Designing a minibinder against an EthD domain-containing protein

The target is an EthD domain-containing protein from Sphingomonadaceae.

Target sequence: MLKFVTLLKRRPGMSIADFRDYYERHHARIGVKYLSGFAHRYMRRYIVPMPNPVTGVADEPDHDVVMEIWFPDRGAFDAAMERLGEPAIAAEIAADEDHLFDRAMHRHFFVDEYESPLRP

Starting binder sequence: MDEKKARLVRELMELIRAGDEEGLRRFVEENAEDLKRMKMSEFIFAVSSLESAGRTAAAAAVLEAVKKGESAEEAVKKALEAKREYSQ

Modelled complex:
Amino acid sequence: MLKFVTLLKRRPGMSIADFRDYYERHHARIGVKYLSGFAHRYMRRYIVPMPNPVTGVADEPDHDVVMEIWFPDRGAFDAAMERLGEPAIAAEIAADEDHLFDRAMHRHFFVDEYESPLRP
Amino acid sequence: MDEKKARLVRELMELIRAGDEEGLRRFVEENAEDLKRMKMSEFIFAVSSLESAGRTAAAAAVLEAVKKGESAEEAVKKALEAKREYSQ
């Protein structure tokens, strides 16, 4: 399983509530449309800040969402990117992202994941 | 993405932003083989993170046209059409 991760930031002037509503109602559906047939999972993990134990304040996080797309292998990822790179599709995605994100803040990466078993 | 590919993407986007049609044509002619070898995954995230929908579509149109073996003139025509169409 190849896990592609993006750290996402909402555009300036947008509330978390409006951002979440738009992302789930509109942008995520674009993702479902174009990732179906390539991705195994598509997830948005909204960050819930914990208060700083020294100050008692939950500082504004650098990003609002840990987004993950899971692919069976690198071939599926590359095929999905070829589809997303079709000019009309790329434009649709980019236009919707202009409405929602501060794209200069985004960070994309794969993870090298290690899992430890836990005992009850 | 290697340093050469990063410079290609940066120069491509500078020419698209400027609307430099002749510069873009020369760029595509001079770099066609390197652009043809570029994976969409190396390209799309670099462009879409920094550019508007119209400029993103224009860049995607250049890469698509080059990978199909189209001329630099045709690639530029498609890029400018995409930029115009998706800049609304």

All the structures and binding outcomes described here were predicted by computer, and none was measured.

The first trial, A60E, was predicted to bind far worse than the reference, meaning the best design so far, which at this point was the starting binder. A60 sat in the binder's fourth helix with its methyl group against the target's P87. With glutamate there, the binder could not be placed on the target with confidence. A long, charged side chain probably fitted poorly against the nonpolar proline ring.

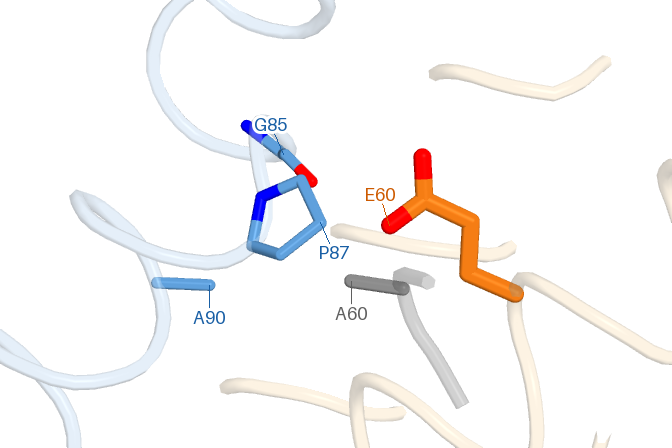
A60E beside target G85, P87 and A90, with the old side chain in gray, the new one in orange and the target's residues in blue. In every panel, a dashed line is a polar contact in that particular model; a bond that most other predictions lack is treated as absent in the text.

E51L, in the second trial, also underperformed in silico by a wide margin. E51 lay in a binder loop and made a backbone hydrogen bond to the target's R103, and the leucine variant gave no reliable complex. Leucine has the same backbone groups, so that bond alone does not explain the result. The negative charge may have been useful near the arginine, or the loop may have needed a polar residue.

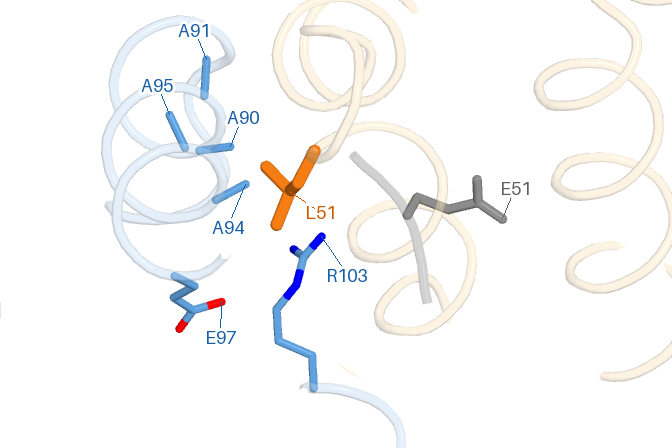
E51L laid onto the earlier design's pose, with target A90, A91, A94, A95, E97 and R103.

The third trial, A60I, was predicted to bind far worse. Isoleucine kept the nonpolar character of the alanine that rested on target P87, yet the binder's position became uncertain. Since a charged and a nonpolar replacement had both fared badly, size looked like the shared problem.

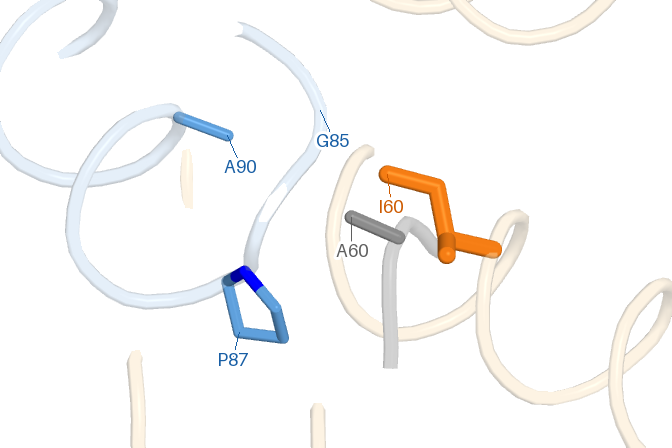
A60I with target G85, P87 and A90.

Next came A53M, which heavily underperformed the reference in silico. From its loop, the binder's A53 nestled against A94 and A95 on a target helix, while no dependable arrangement emerged for the methionine variant. Alanines let two backbones approach closely, and a long side chain between them may have forced the surfaces apart.

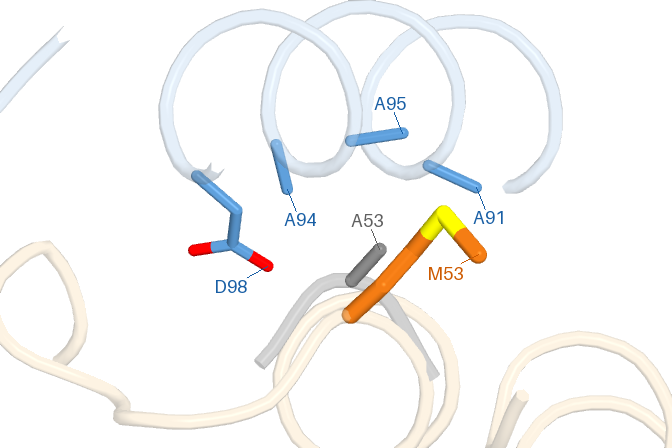
A53M with target A91, A94, A95 and D98.

With F45A, in the fifth trial, predicted binding was far worse. F45 projected from the binder's third helix onto the target's M81 and two strand residues, F4 and H108. Cutting it back to a methyl group left the complex without a well-defined structure. The ring probably served as an anchor, covering aromatic and nonpolar surface that alanine could not reach.

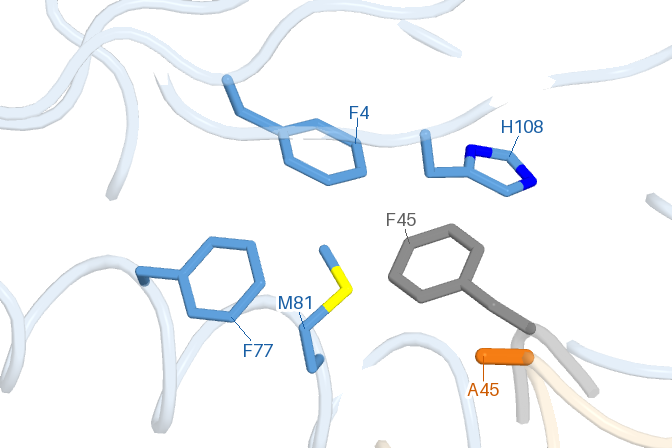
F45A with target F4, F77, M81 and H108.

The sixth trial, M40I, was predicted to bind worse. M40, also in the binder's third helix, lay across the target's M81, E82 and G85. Isoleucine is similarly hydrophobic, but the model could not settle on a placement for this variant. Its particular shape may have suited that stretch of helix less well than the flexible methionine did.

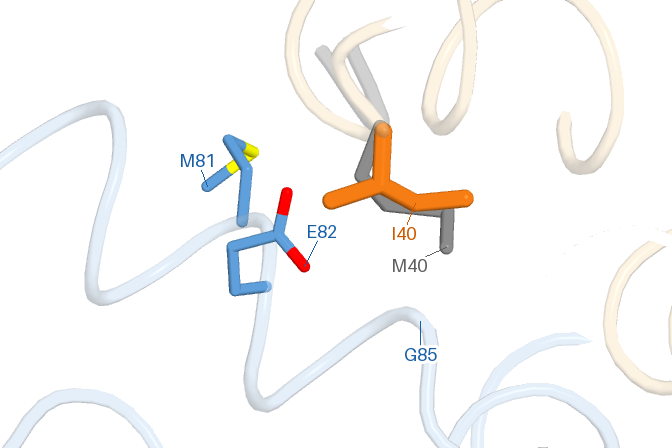
M40I with target M81, E82 and G85.

S52Y, the seventh trial, underperformed badly in silico. The binder's loop residue S52 only grazed the target's D98 and R103, and with tyrosine in its place there was no trustworthy docking. A light contact need not mean there is space to fill. The large ring may have crowded those charged residues or disturbed the loop itself.

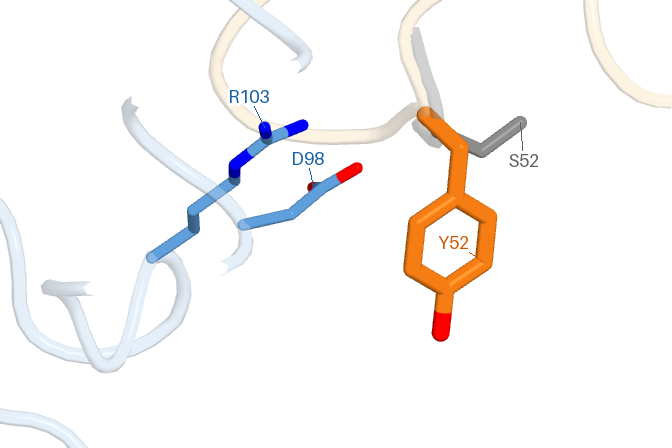
S52Y with target D98 and R103.

In the eighth trial, A60S was predicted to bind about as well as the reference. Serine kept the contact with target P87 and added a hydrogen bond to the backbone of target G85. That supported the idea that position 60 needed a small residue, whether polar or not. The new bond brought no clear gain, perhaps because it merely replaced one the hydroxyl would have made with water, and the substitution was not kept.

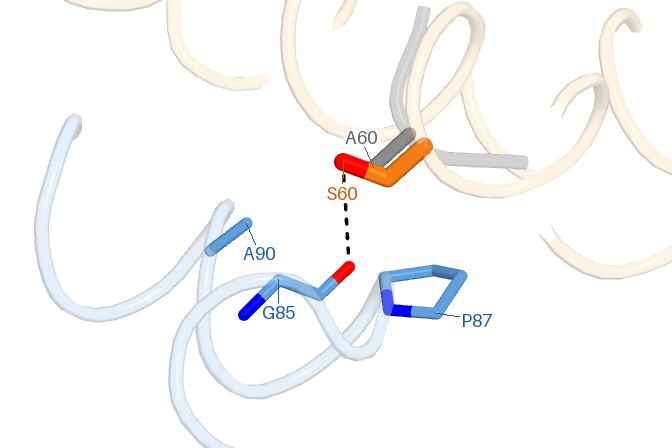
A60S with target G85, P87 and A90.

T56L was predicted to bind worse in the ninth trial. T56, in the binder's fourth helix, fitted against both A90 and A94 of the target, whereas leucine retained the contact with A90 and lost the one with A94. The compact threonine seemed a better match for the shallow surface formed by these alanines, a helical turn apart, even though leucine is more hydrophobic.

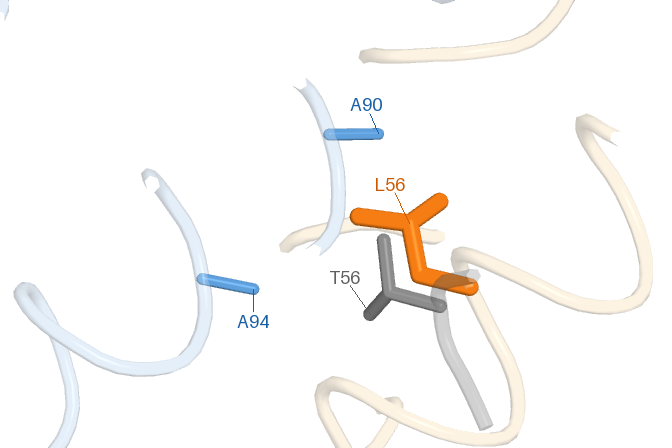
T56L with target A90 and A94.

The tenth trial, S49L, likewise underperformed in silico. S49, in the binder's third helix, made only glancing contact with the target's R103, A104 and H108. The leucine variant had no convincing bound structure, so there were no new contacts to inspect. A bulkier, nonpolar group was plausibly a poor neighbor for the arginine and histidine.

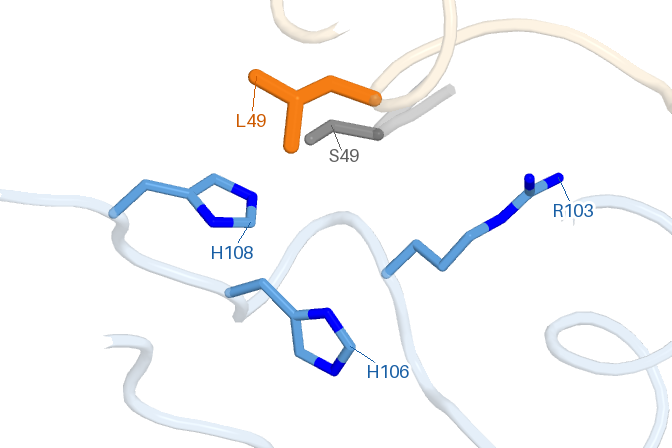
S49L with target R103, H106 and H108.

For A57Y, the eleventh trial, the prediction was far worse binding. A57 faced the target from the binder's fourth helix and just brushed P87 and A91. With tyrosine, the way the two proteins met became unclear. The gap between the helices was probably much too narrow for an aromatic ring.

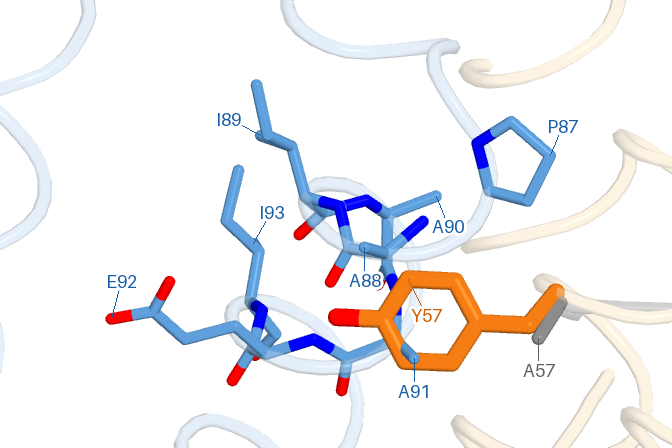
A57Y laid onto the earlier design's pose, with target P87, A88, I89, A90, A91, E92 and I93.

In trial twelve, E64D underperformed the reference in silico. Both the original glutamate and the aspartate touched target P87 from the binder's fourth helix, but elsewhere the binder's A60 lost its contact with P87 and its Y86 lost contact with target A88. The charge was unchanged, which pointed to length or helix preference. Aspartate is one carbon shorter and less at home in a helix, and it may have shifted how this face of the binder was seated.

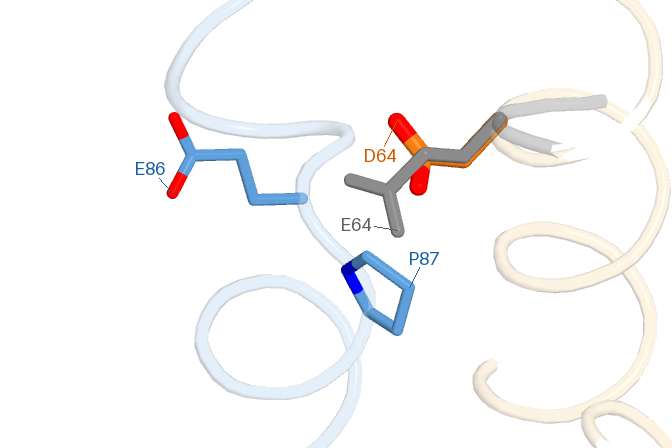
E64D with target E86 and P87.

F45Q, the thirteenth trial, was predicted to bind far worse. Glutamine restored some of the reach that alanine had lacked, but again no credible complex formed in the model. Taken together, the two substitutions suggested that the patch made by the target's F4, M81 and H108 called for a broad nonpolar side chain, and that a flexible amide could not stand in for the ring.

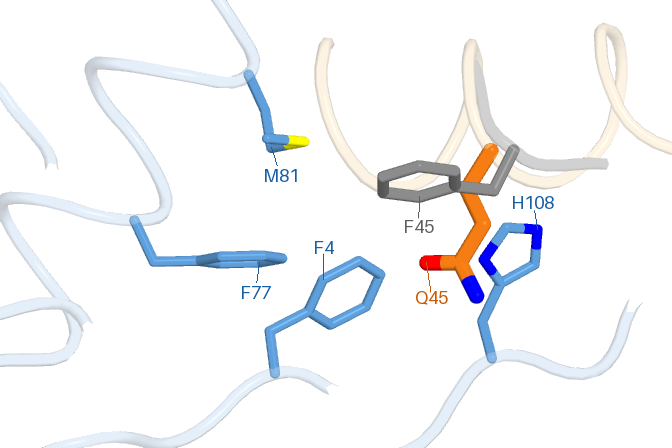
F45Q laid onto the earlier design's pose, with target F4, F77, M81 and H108.

The fourteenth trial, A57V, fell far short of the reference in silico. Valine adds just two methyl groups to the alanine that skimmed target P87 and A91, yet it left the binder's placement as doubtful as tyrosine had. Even a modest increase in bulk appeared to be too much here.

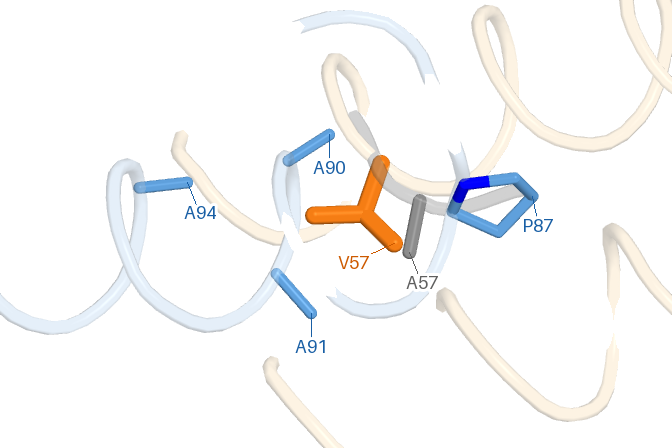
A57V with target P87, A90, A91 and A94.

M40V, in trial fifteen, performed about the same as the reference in silico. Valine still touched the target's M81 and E82 but no longer reached G85, which the binder's I44 now contacted instead. The salt bridge between binder K39 and target D78 was lost. Gains and losses may have roughly cancelled, though the contacts do not explain why valine was tolerated when the similarly branched isoleucine was not. The starting design remained the reference.

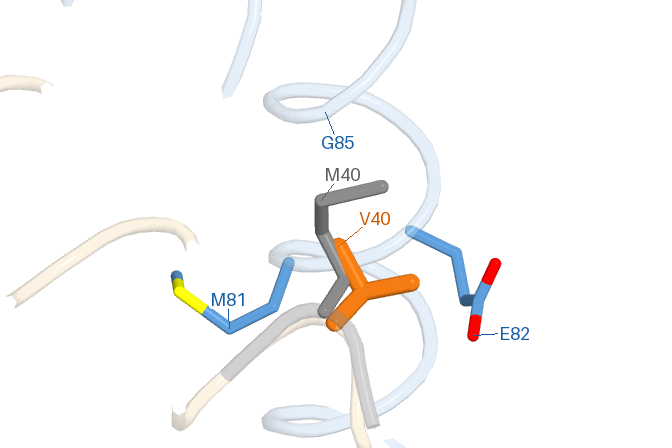
M40V with target M81, E82 and G85.

The sixteenth trial, S41E, was predicted to bind better. S41, in the binder's third helix, had rested against the target's F77 and M81. Glutamate kept those contacts and formed a salt bridge with target R74, while the binder's I44 gained a contact with M81. There were apparent costs too: E41 lay near the like-charged target D78, binder K39 lost its salt bridge to D78, and binder A53 came away from target A94.

The likely advantage was that glutamate could lay its carbon chain on the nonpolar patch while its tip paired with an arginine that had been facing the positive charge of binder K39. S41E was carried forward as the new reference.

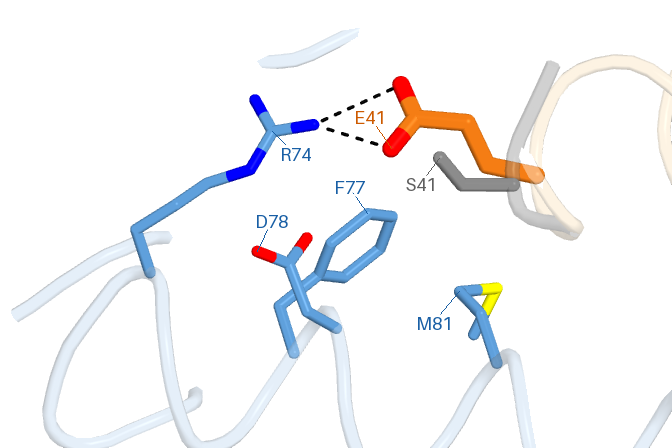
S41E with target R74, F77, D78 and M81.

M40K, made on that background in trial seventeen, was predicted to bind far worse. Lysine resembles methionine in its long, unbranched shape, and the target's E82 might have offered it a partner, but the variant yielded no reliable pose. Methionine had also covered target M81 and G85, and bringing a charge against that surface was probably costly. Position 40 seemed to favor a nonpolar residue, with shape mattering as well.

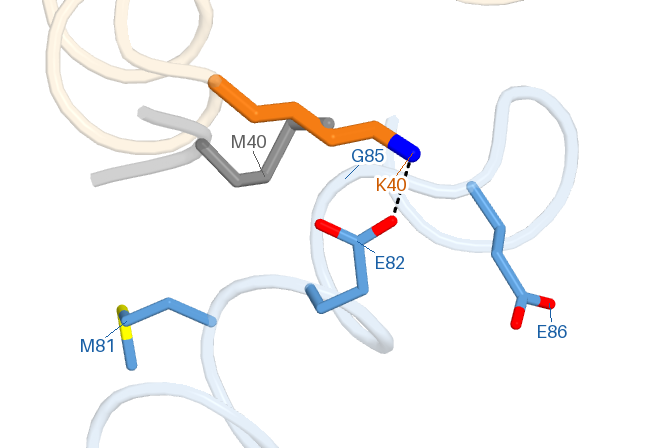
M40K with target M81, E82, G85 and E86.

In the eighteenth trial, A57G outperformed the reference in silico by a large margin. Like alanine, glycine made only faint contact with target P87 and A91, and the differences appeared elsewhere. The binder's A61 and Y86 both came to rest on P87, and its S48 formed a hydrogen bond to target H108. Meanwhile, binder S48 and E51 gave up their backbone hydrogen bonds to target R103, and binder A53 lost a contact with target A91.

Glycine usually carries a cost in a helix, but removing the methyl group seems to have let the binder settle more snugly around P87. That reading also fits the poor showing of valine and tyrosine at this position. A57G was kept.

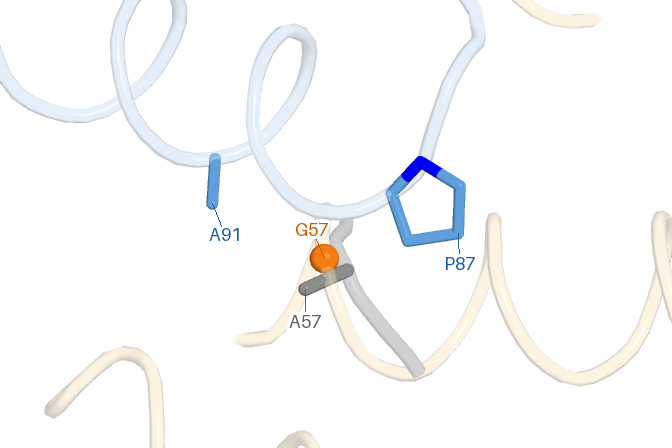
A57G with target P87 and A91.

The best design overall was therefore S41E/A57G. It was predicted to bind far better than the starting binder, and its interface was modelled with confidence.

Final binder sequence: MDEKKARLVRELMELIRAGDEEGLRRFVEENAEDLKRMKMEEFIFAVSSLESAGRTGAAAAVLEAVKKGESAEEAVKKALEAKREYSQ

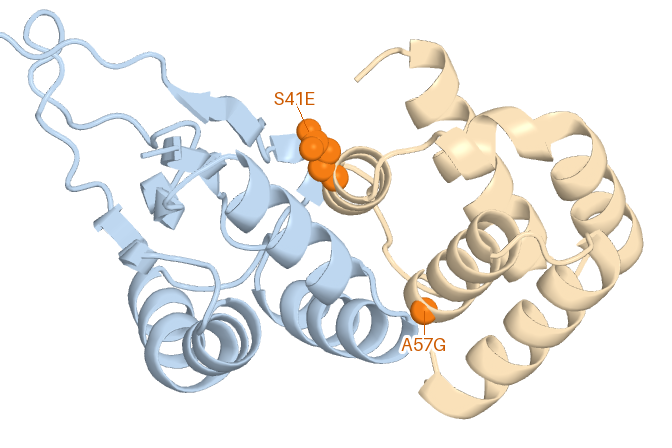
The whole final complex, with the target in pale blue, the binder in pale orange and the side chains that differ from the start as orange spheres.

Against this target, the predictions favor small side chains facing the helical surface formed by P87, A90, A91 and A94. On the binder, that means glycine at 57, alanine or serine at 60 and the compact threonine at 56. Binder A61, E64 and Y86 complete the fit around P87, with glutamate preferred over aspartate at 64. Y86 also contacts target A88 and A91 and hydrogen bonds to the A88 backbone, although it was never varied.

Along the binder's third helix, the predictions favor nonpolar coverage with polar contacts at its edges. Position 45 wants phenylalanine against target F4 and H108, and position 40 wants methionine, or possibly valine, against target M81 and E82. Binder I44 lies on target M81 and L84, and binder S48 hydrogen bonds to H108. Glutamate suits position 41, where it can touch target F77 and M81 and pair with R74. Near target R103, the models prefer the binder's original S49, E51, S52 and A53.

The substitutions to avoid, by these predictions, are added bulk at binder positions 49, 52, 53, 56, 57 and 60, leucine in place of E51, lysine or isoleucine at 40, and small or polar replacements for F45. Where the binder only just touched this target, filling the apparent gap consistently made predicted binding worse, and the largest predicted gain came from taking a side chain away.